Design review of an antibody Fv against a deazaflavin-dependent oxidoreductase

The binder covered a patch of strands, loops and helices on a nitroreductase family deazaflavin-dependent oxidoreductase from Anaerolineae, where aromatic side chains lay among charges of both signs. All structures and outcomes here were computed rather than measured, with each effect judged by comparing predicted interfaces.

Target sequence: MEDRSEIPFLYLTTTGWKSGQPHQIEIWFTALEDCFYIIAERGEKTHWVQNVRRQPAITFRVGEQMFKGTARMVEAEQEPQLHRQIQALSEAKYGWGDGLVVELKPKQKV

Starting design: VH: QVQLVQSGAEVKKPGSSVKVSCKASGGSYSKYTISWVRQAPGQGLEWMGGIIMTGGTTNYAQKFQGRVTITADESTSTAYMELSSLRSEDTAVYYCARKGPEDDDDDDDDDTPSVIWGQGTTVTVSS VL: QSALTQPASVSASPGQSITISCTGTSSDVRIYNYLSWYQQHPGKAPKLLIFDASRRPSGVSHRFSGSKSGNTASLTISGLQAEDEADYYCSSYLSVAYLVFGTGTKVTVL

Predicted structure:
């Protein structure tokens, strides 16, 4: 598996919940096992979070690799070990890990 | 809207040091990086180093390793760049630039990363 | 010195199109996944024109376009105008908070 600690950004494409159009963001991320994790500093007020809740099927790019996959929320009360692990990874990589944790699970390389 | 305001112009003698400040104002986000980039007269942009504001982790271009120190004060949203052992070839405009991850403010708007440059600080090194 | 090489100068008449190349000196093509283009007029800070190789920020004329093929990125300016006379730089991340700038290209409008 490629060393992902050097890659600074993930590019997430969501479907705009108002417009229906693709909306791509550049965001800090971490990787754990086969999944990628992003954190919304503004939580539920974040537009891409709202997009993901309406349409969890997403496309994302890490380095040169495109993925189709699904997004889900990681709740601290339901998955305390994973949530803590993601915070720690983000704090190690960027010095920050506070916010709403979202898992991006790849299903298909594109 | 976030602005980066840099400290004023400096005139320095060879062998001395200069410390330039870069204060971010107007933003509410905590996760961004500050890069320091200089430009000597008639020359291109030269990256000197950068800092992750939330954790203070620094990276330096090899050319400046040992002469440059980049620091940050998270509580005032201010980054500093200090260059020591100045020489005449260090005469340049010094820029700070802030880059944050994308802030998702609009459903149908562009996805431009937040990239903001300071106004530049002229440092003149002469005897 | 710089891992990104650009031609020193390019010139053309108003209304013509020009292309500025940005070529990596490394075979590691990951450097181009985060490539940006900046425009700089004399005495001013650089302005973002293109991000992620081909994406155009809001408010930037669609006369500017970017592309990438292999280890070369390109900025194209169509319908050249007098105000396009400026210096142009590509830039990329090698890692978090580590940037590289291209050598720069002076565009002259004849």

Numbering is sequential along each chain and follows no antibody scheme. At the start, the aspartate-rich third heavy loop ran beside the target strand from Gln24 to Ile27 and reached Arg42 and His47, while the light chain covered target Pro8, Phe9 and Tyr11. Each round was made from, and compared with, the working design, meaning the best so far.

Round 1. Heavy tyrosine 29 to phenylalanine, with light tyrosine 93 to arginine, was expected to weaken binding. Without its hydroxyl, heavy residue 29 neither hydrogen bonded to target Arg42 nor rested against it. Light Arg93 kept target Phe9 and formed a salt bridge with Glu26, but let go of Pro8. The binder shifted, and its new salt bridges apparently did not repay the lost packing. Neither mutation was kept.

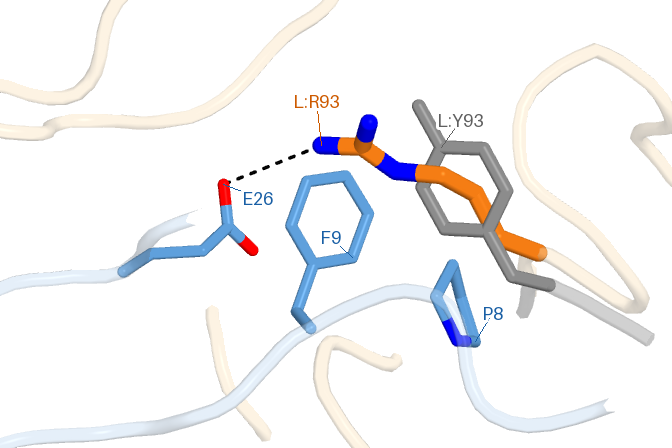
Light tyrosine 93 to arginine is shown with the old side chain gray, the new one orange, and target Pro8, Phe9 and Glu26 blue. Each close-up shows one of several predicted models, with close polar atoms joined by dashes; some don't hold up in repeat predictions, and the text doesn't count them.

Round 2. Heavy aspartate 103 to isoleucine, with heavy aspartate 107 to proline, was likely to be highly beneficial for binding. Asp103 had only grazed target Arg42, whereas Ile103 lay against Glu26 and paired with its backbone. Pro107 was marginal to the interface. In the shifted pose, heavy Pro101 paired with the backbone of target Trp28, and heavy Tyr32 hydrogen bonded to target Glu41. Isoleucine favors extended backbones and may have helped the loop align with the target strand, although its effect was not isolated. Both mutations entered the working design.

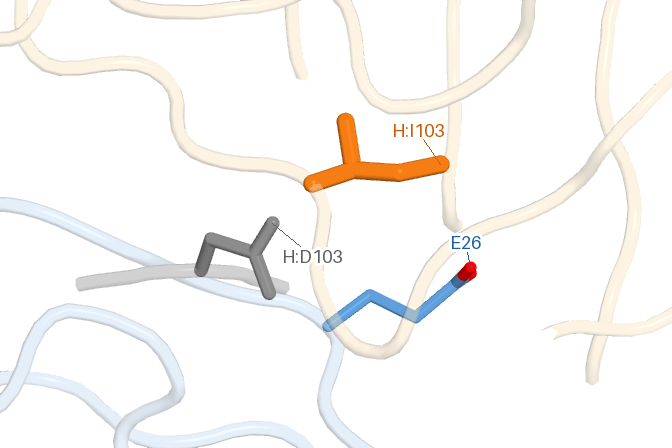
Heavy aspartate 103 to isoleucine is shown beside target Glu26, with the old binder laid onto the new pose.

Round 3. Heavy glutamate 102 to glycine, with heavy aspartate 105 to serine, was a probable large impairment. In the third loop, Glu102 had leaned on target Ile27 and hydrogen bonded to Trp48, while Asp105 had met target His23 and bonded to the Gln24 backbone. Both smaller replacements made only glancing contact, and glycine may also have loosened the loop. The pair was dropped.

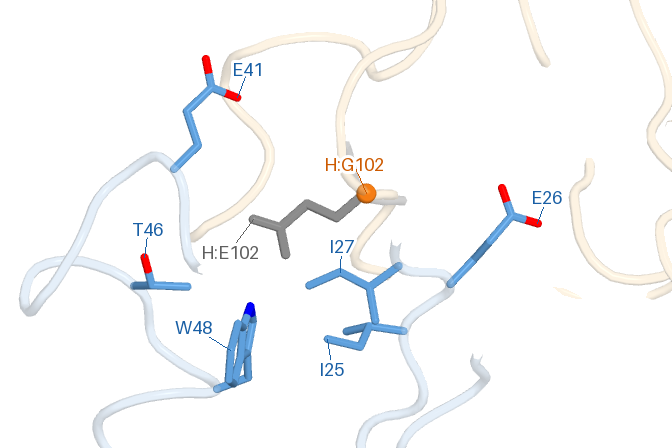
Heavy glutamate 102 to glycine is shown among target Ile25, Glu26, Ile27 and Trp48.

Round 4. Applied to the working design, heavy lysine 99 to leucine and light tyrosine 93 to methionine were predicted to disfavor binding strongly. Lys99 had lain against target Phe9 and formed a salt bridge with Glu26, and leucine did neither. Light Met93 still met target Phe9 and added Pro8. The missing charge partner for Glu26 was therefore the more plausible cause, though unproven. Neither mutation was retained.

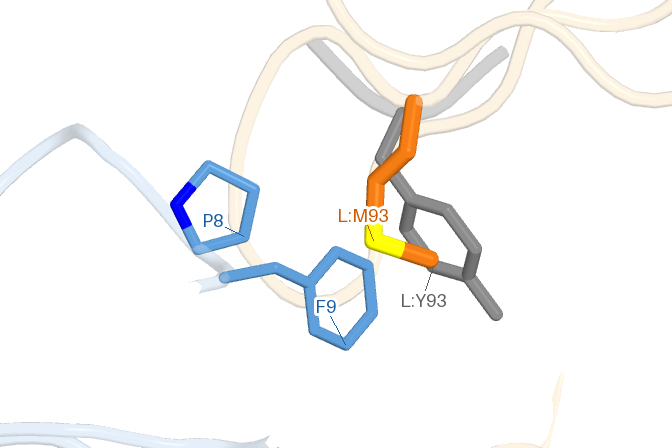
Light tyrosine 93 to methionine is shown against target Pro8 and Phe9.

Round 5. The variant with heavy isoleucine 52 to phenylalanine and light arginine 30 to valine had lower predicted affinity. Phe52, in the second heavy loop, kept target Tyr94 and also reached Trp28, but heavy Thr54 lost its bond to the target Gly95 backbone and heavy Pro101 left target Glu41. Light Val30 gave up the arginine's contact with target Glu2. Either that loss or the bulkier ring could have been responsible, and the working design stood.

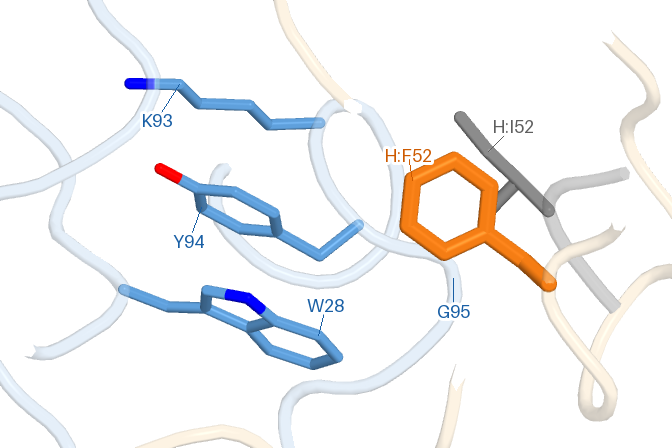
Heavy isoleucine 52 to phenylalanine is shown with target Trp28, Lys93, Tyr94 and Gly95.

Round 6. Heavy proline 107 to aspartate, with light tyrosine 32 to phenylalanine, was expected to improve binding. Pro107 had only brushed target His23, and neither new residue made a lasting contact. Elsewhere, heavy Asp106 gained a hydrogen bond to target His47 and heavy Lys31 left target Trp96, so the contacts offered no clear explanation. Both mutations were carried forward, restoring the original residue at 107 and suggesting that the proline had not been needed for the earlier gain.

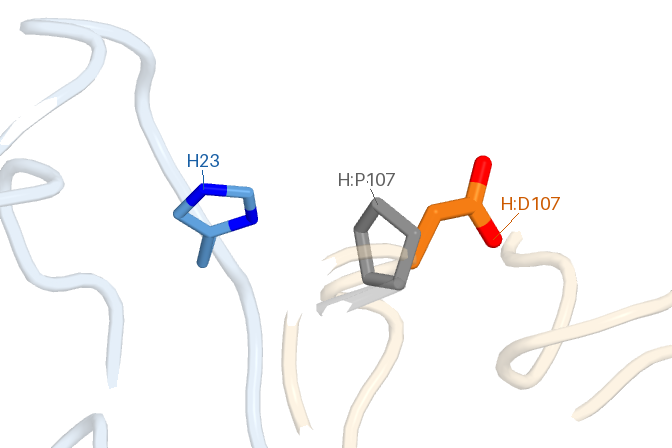
Heavy proline 107 to aspartate is shown near target His23.

Round 7. Heavy isoleucine 52 to leucine, with light arginine 55 to asparagine, was likely to be neutral for binding. Leu52 settled against target Tyr94, which isoleucine had by then only skimmed. Asn55, in the second light loop, stayed against target Gln24 but lost the arginine's hydrogen bond. Small gains and losses may have cancelled, and the working design was left unchanged.

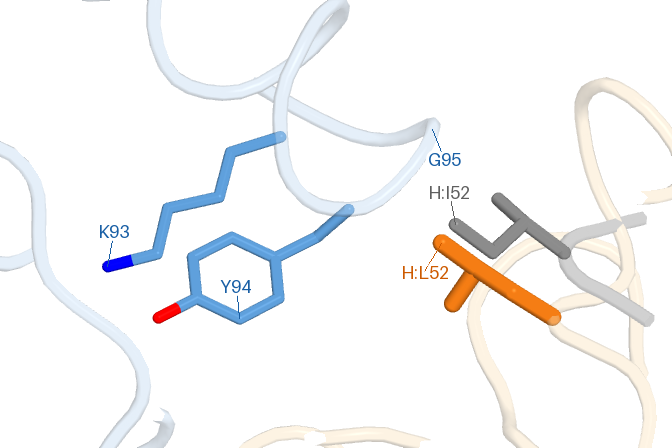
Heavy isoleucine 52 to leucine is shown beside target Lys93, Tyr94 and Gly95.

Round 8. Heavy threonine 54 to serine, with heavy aspartate 105 to isoleucine, was a probable major setback. Ser54 preserved the bond to the target Gly95 backbone but, lacking a methyl group, no longer met Glu91. Ile105 came away from target His23 and Gln24, and neighboring heavy Asp106 lost its bond to target His47. This suggested a disturbed stretch of loop, but the two mutations could not be weighed separately. Both were discarded.

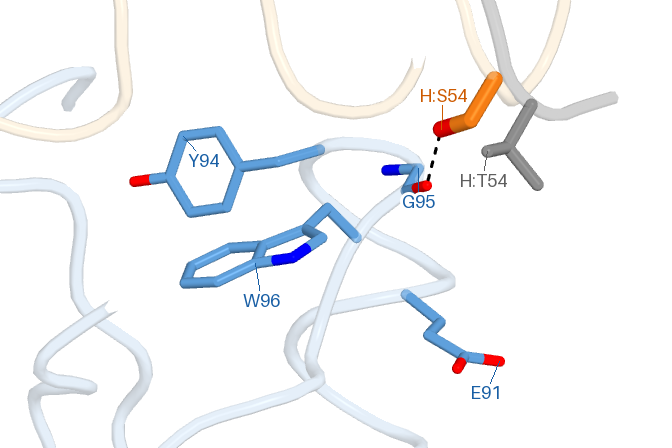
Heavy threonine 54 to serine is shown with target Glu91, Tyr94, Gly95 and Trp96.

Round 9. Applied together, heavy aspartate 106 to serine and light serine 95 to glutamate strongly disfavored modelled binding. Ser106 lost the hydrogen bond to target His47 and most of the contact with His23. Light Glu95 reached target Tyr11, whereas serine had hovered by Glu6 and Pro8. The binder moved, possibly to accommodate the longer side chain, and heavy Tyr32 and Pro101 both lost target Glu41. Neither mutation was kept.

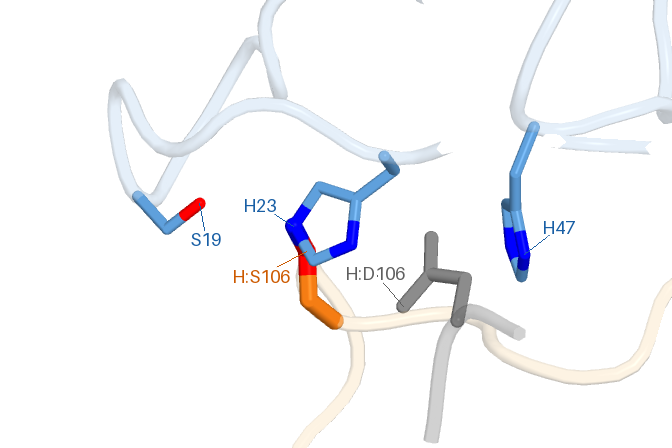
Heavy aspartate 106 to serine is shown near target Ser19, His23 and His47.

Round 10. The variant with heavy serine 30 to tryptophan and light phenylalanine 51 to leucine had much lower computed affinity. Heavy residue 30 made no stable contact in either form, and light framework residue 51 lay against target Glu26 in both. Direct contacts thus explained little, although heavy Asp105 and Asp106 lost target His23 and His47, respectively. The pair was set aside.

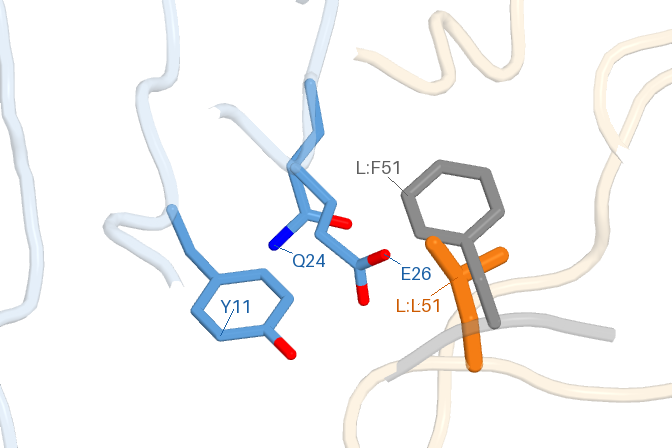
Light phenylalanine 51 to leucine is shown with target Tyr11, Gln24 and Glu26.

Round 11. Heavy proline 101 to leucine, with light tyrosine 34 to lysine, was expected to weaken binding greatly. Pro101 had nestled among target Trp28, Glu41 and Trp96. Leucine met only Ile27 and Trp28, without the backbone pairing. Light Tyr34 had spanned target Ile7, Pro8, Phe9 and Tyr11, and lysine surrendered Ile7 and Phe9. The pose shifted, plausibly because flexible chains had replaced well-fitted rings. The working design stood.

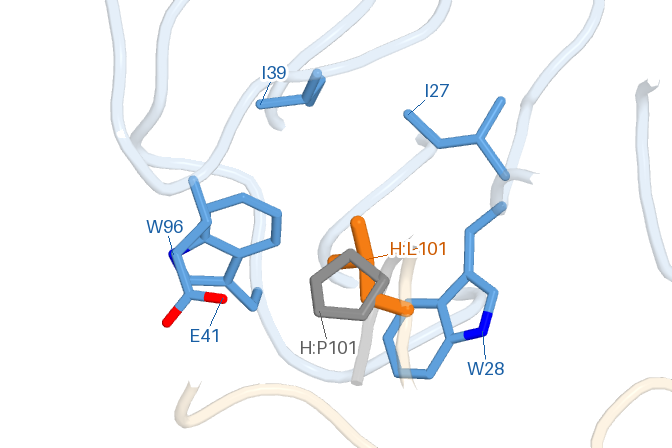
Heavy proline 101 to leucine is shown among target Ile27, Trp28, Glu41 and Trp96.

Round 12. Heavy proline 101 to phenylalanine, with light asparagine 33 to glutamate, was likely to be detrimental to binding. Phe101 retained the proline's contacts, including the backbone pairing, and added target Ile27, but heavy Tyr32 lost its bond to target Glu41. Light Glu33 brought a negative charge close to target Glu64. Repulsion, extra bulk or both may have been the cost, and neither mutation was retained.

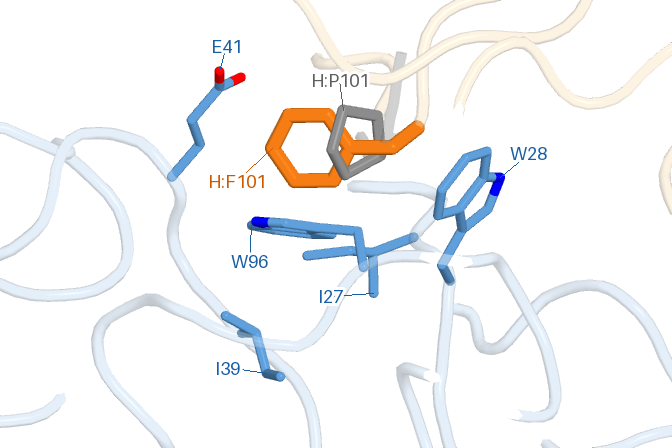
Heavy proline 101 to phenylalanine is shown among target Ile27, Trp28, Glu41 and Trp96.

Round 13. Heavy glutamate 102 to threonine, with light asparagine 33 to serine, was a probable impairment. Thr102 held on to target Ile27 but made no hydrogen bond to Trp48, presumably being too short. Light Ser33 gained bonds to target Arg61 and Glu64, while heavy Tyr32 again lost target Glu41. Together with round 3, this pointed to a role for the glutamate's reach. Both mutations were dropped.

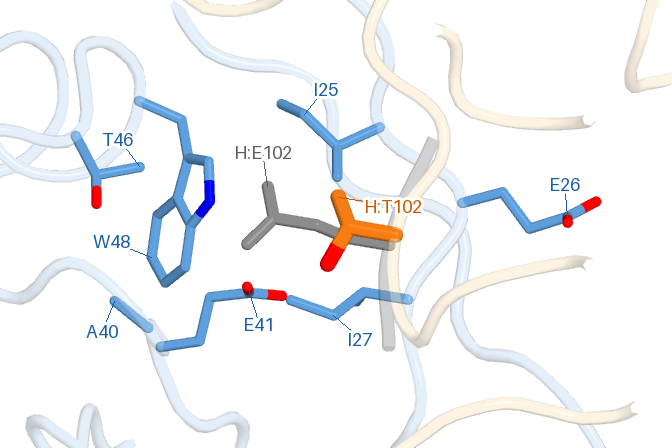
Heavy glutamate 102 to threonine is shown with target Ile25, Ile27, Glu41 and Trp48.

Round 14. Applied to the working design, heavy aspartate 105 to proline and heavy aspartate 106 to tyrosine were predicted to favor binding. Pro105 gave up the backbone bonds to target Gln24, and Tyr106 stayed against target His23 without bonding to His47. Heavy Asp107, however, now engaged His47 and formed a salt bridge with target Arg42. The pair may have reshaped the loop to present that aspartate, and the lost bonds were evidently dispensable in this setting. Both mutations were kept.

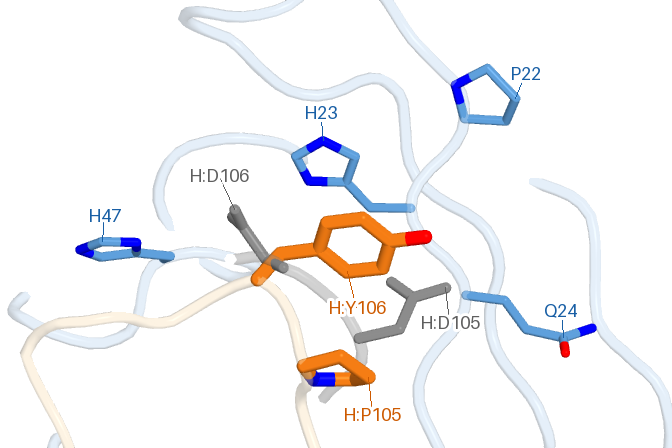
Heavy aspartate 105 to proline and aspartate 106 to tyrosine are shown with target Pro22, His23, Gln24 and His47.

The round 14 design was the best overall, with a confidently modelled interface and far better predicted binding than the start. Its net changes were heavy Ile103, Pro105 and Tyr106 and light Phe32.

Final design: VH: QVQLVQSGAEVKKPGSSVKVSCKASGGSYSKYTISWVRQAPGQGLEWMGGIIMTGGTTNYAQKFQGRVTITADESTSTAYMELSSLRSEDTAVYYCARKGPEIDPYDDDDDTPSVIWGQGTTVTVSS VL: QSALTQPASVSASPGQSITISCTGTSSDVRIFNYLSWYQQHPGKAPKLLIFDASRRPSGVSHRFSGSKSGNTASLTISGLQAEDEADYYCSSYLSVAYLVFGTGTKVTVL

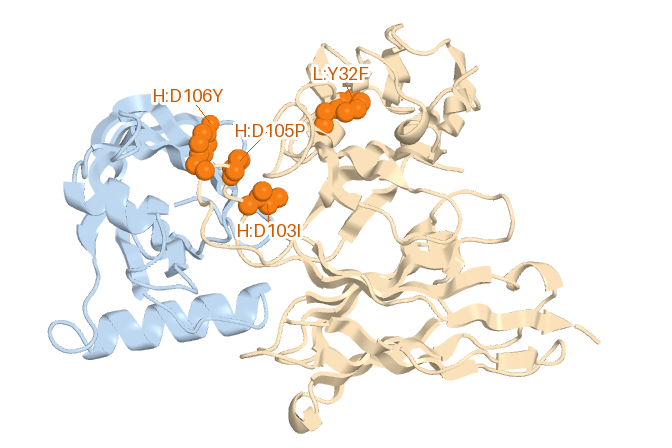
The whole final complex is shown with the target pale blue, the binder pale orange and the side chains that differ from the start as orange spheres.

The predictions favored a third heavy loop paired with the target backbone, with compact Pro101 at target Trp28 and branched, hydrophobic Ile103 at target Glu26. They also favored positive heavy Lys99 opposite Glu26 and long, polar heavy Glu102 reaching target Trp48. Further along, heavy Pro105 and aromatic Tyr106 accompanied an acidic group, heavy Asp107, Asp109 and Asp110, facing target Arg42 and His47. Mutations always came in pairs, so these preferences for individual positions remained inferences.

Around that loop, the favored design placed light Tyr34 and Tyr93 over the target's Phe9 patch, acidic light Asp52 at target Arg61, heavy Tyr32 at target Glu41 and a medium aliphatic heavy residue 52 at target Tyr94. The predictions went against variants that removed the charge at heavy 99, enlarged heavy 101, shortened heavy 102, replaced the rings at light 34, 51 or 93, or set an acid beside target Glu64.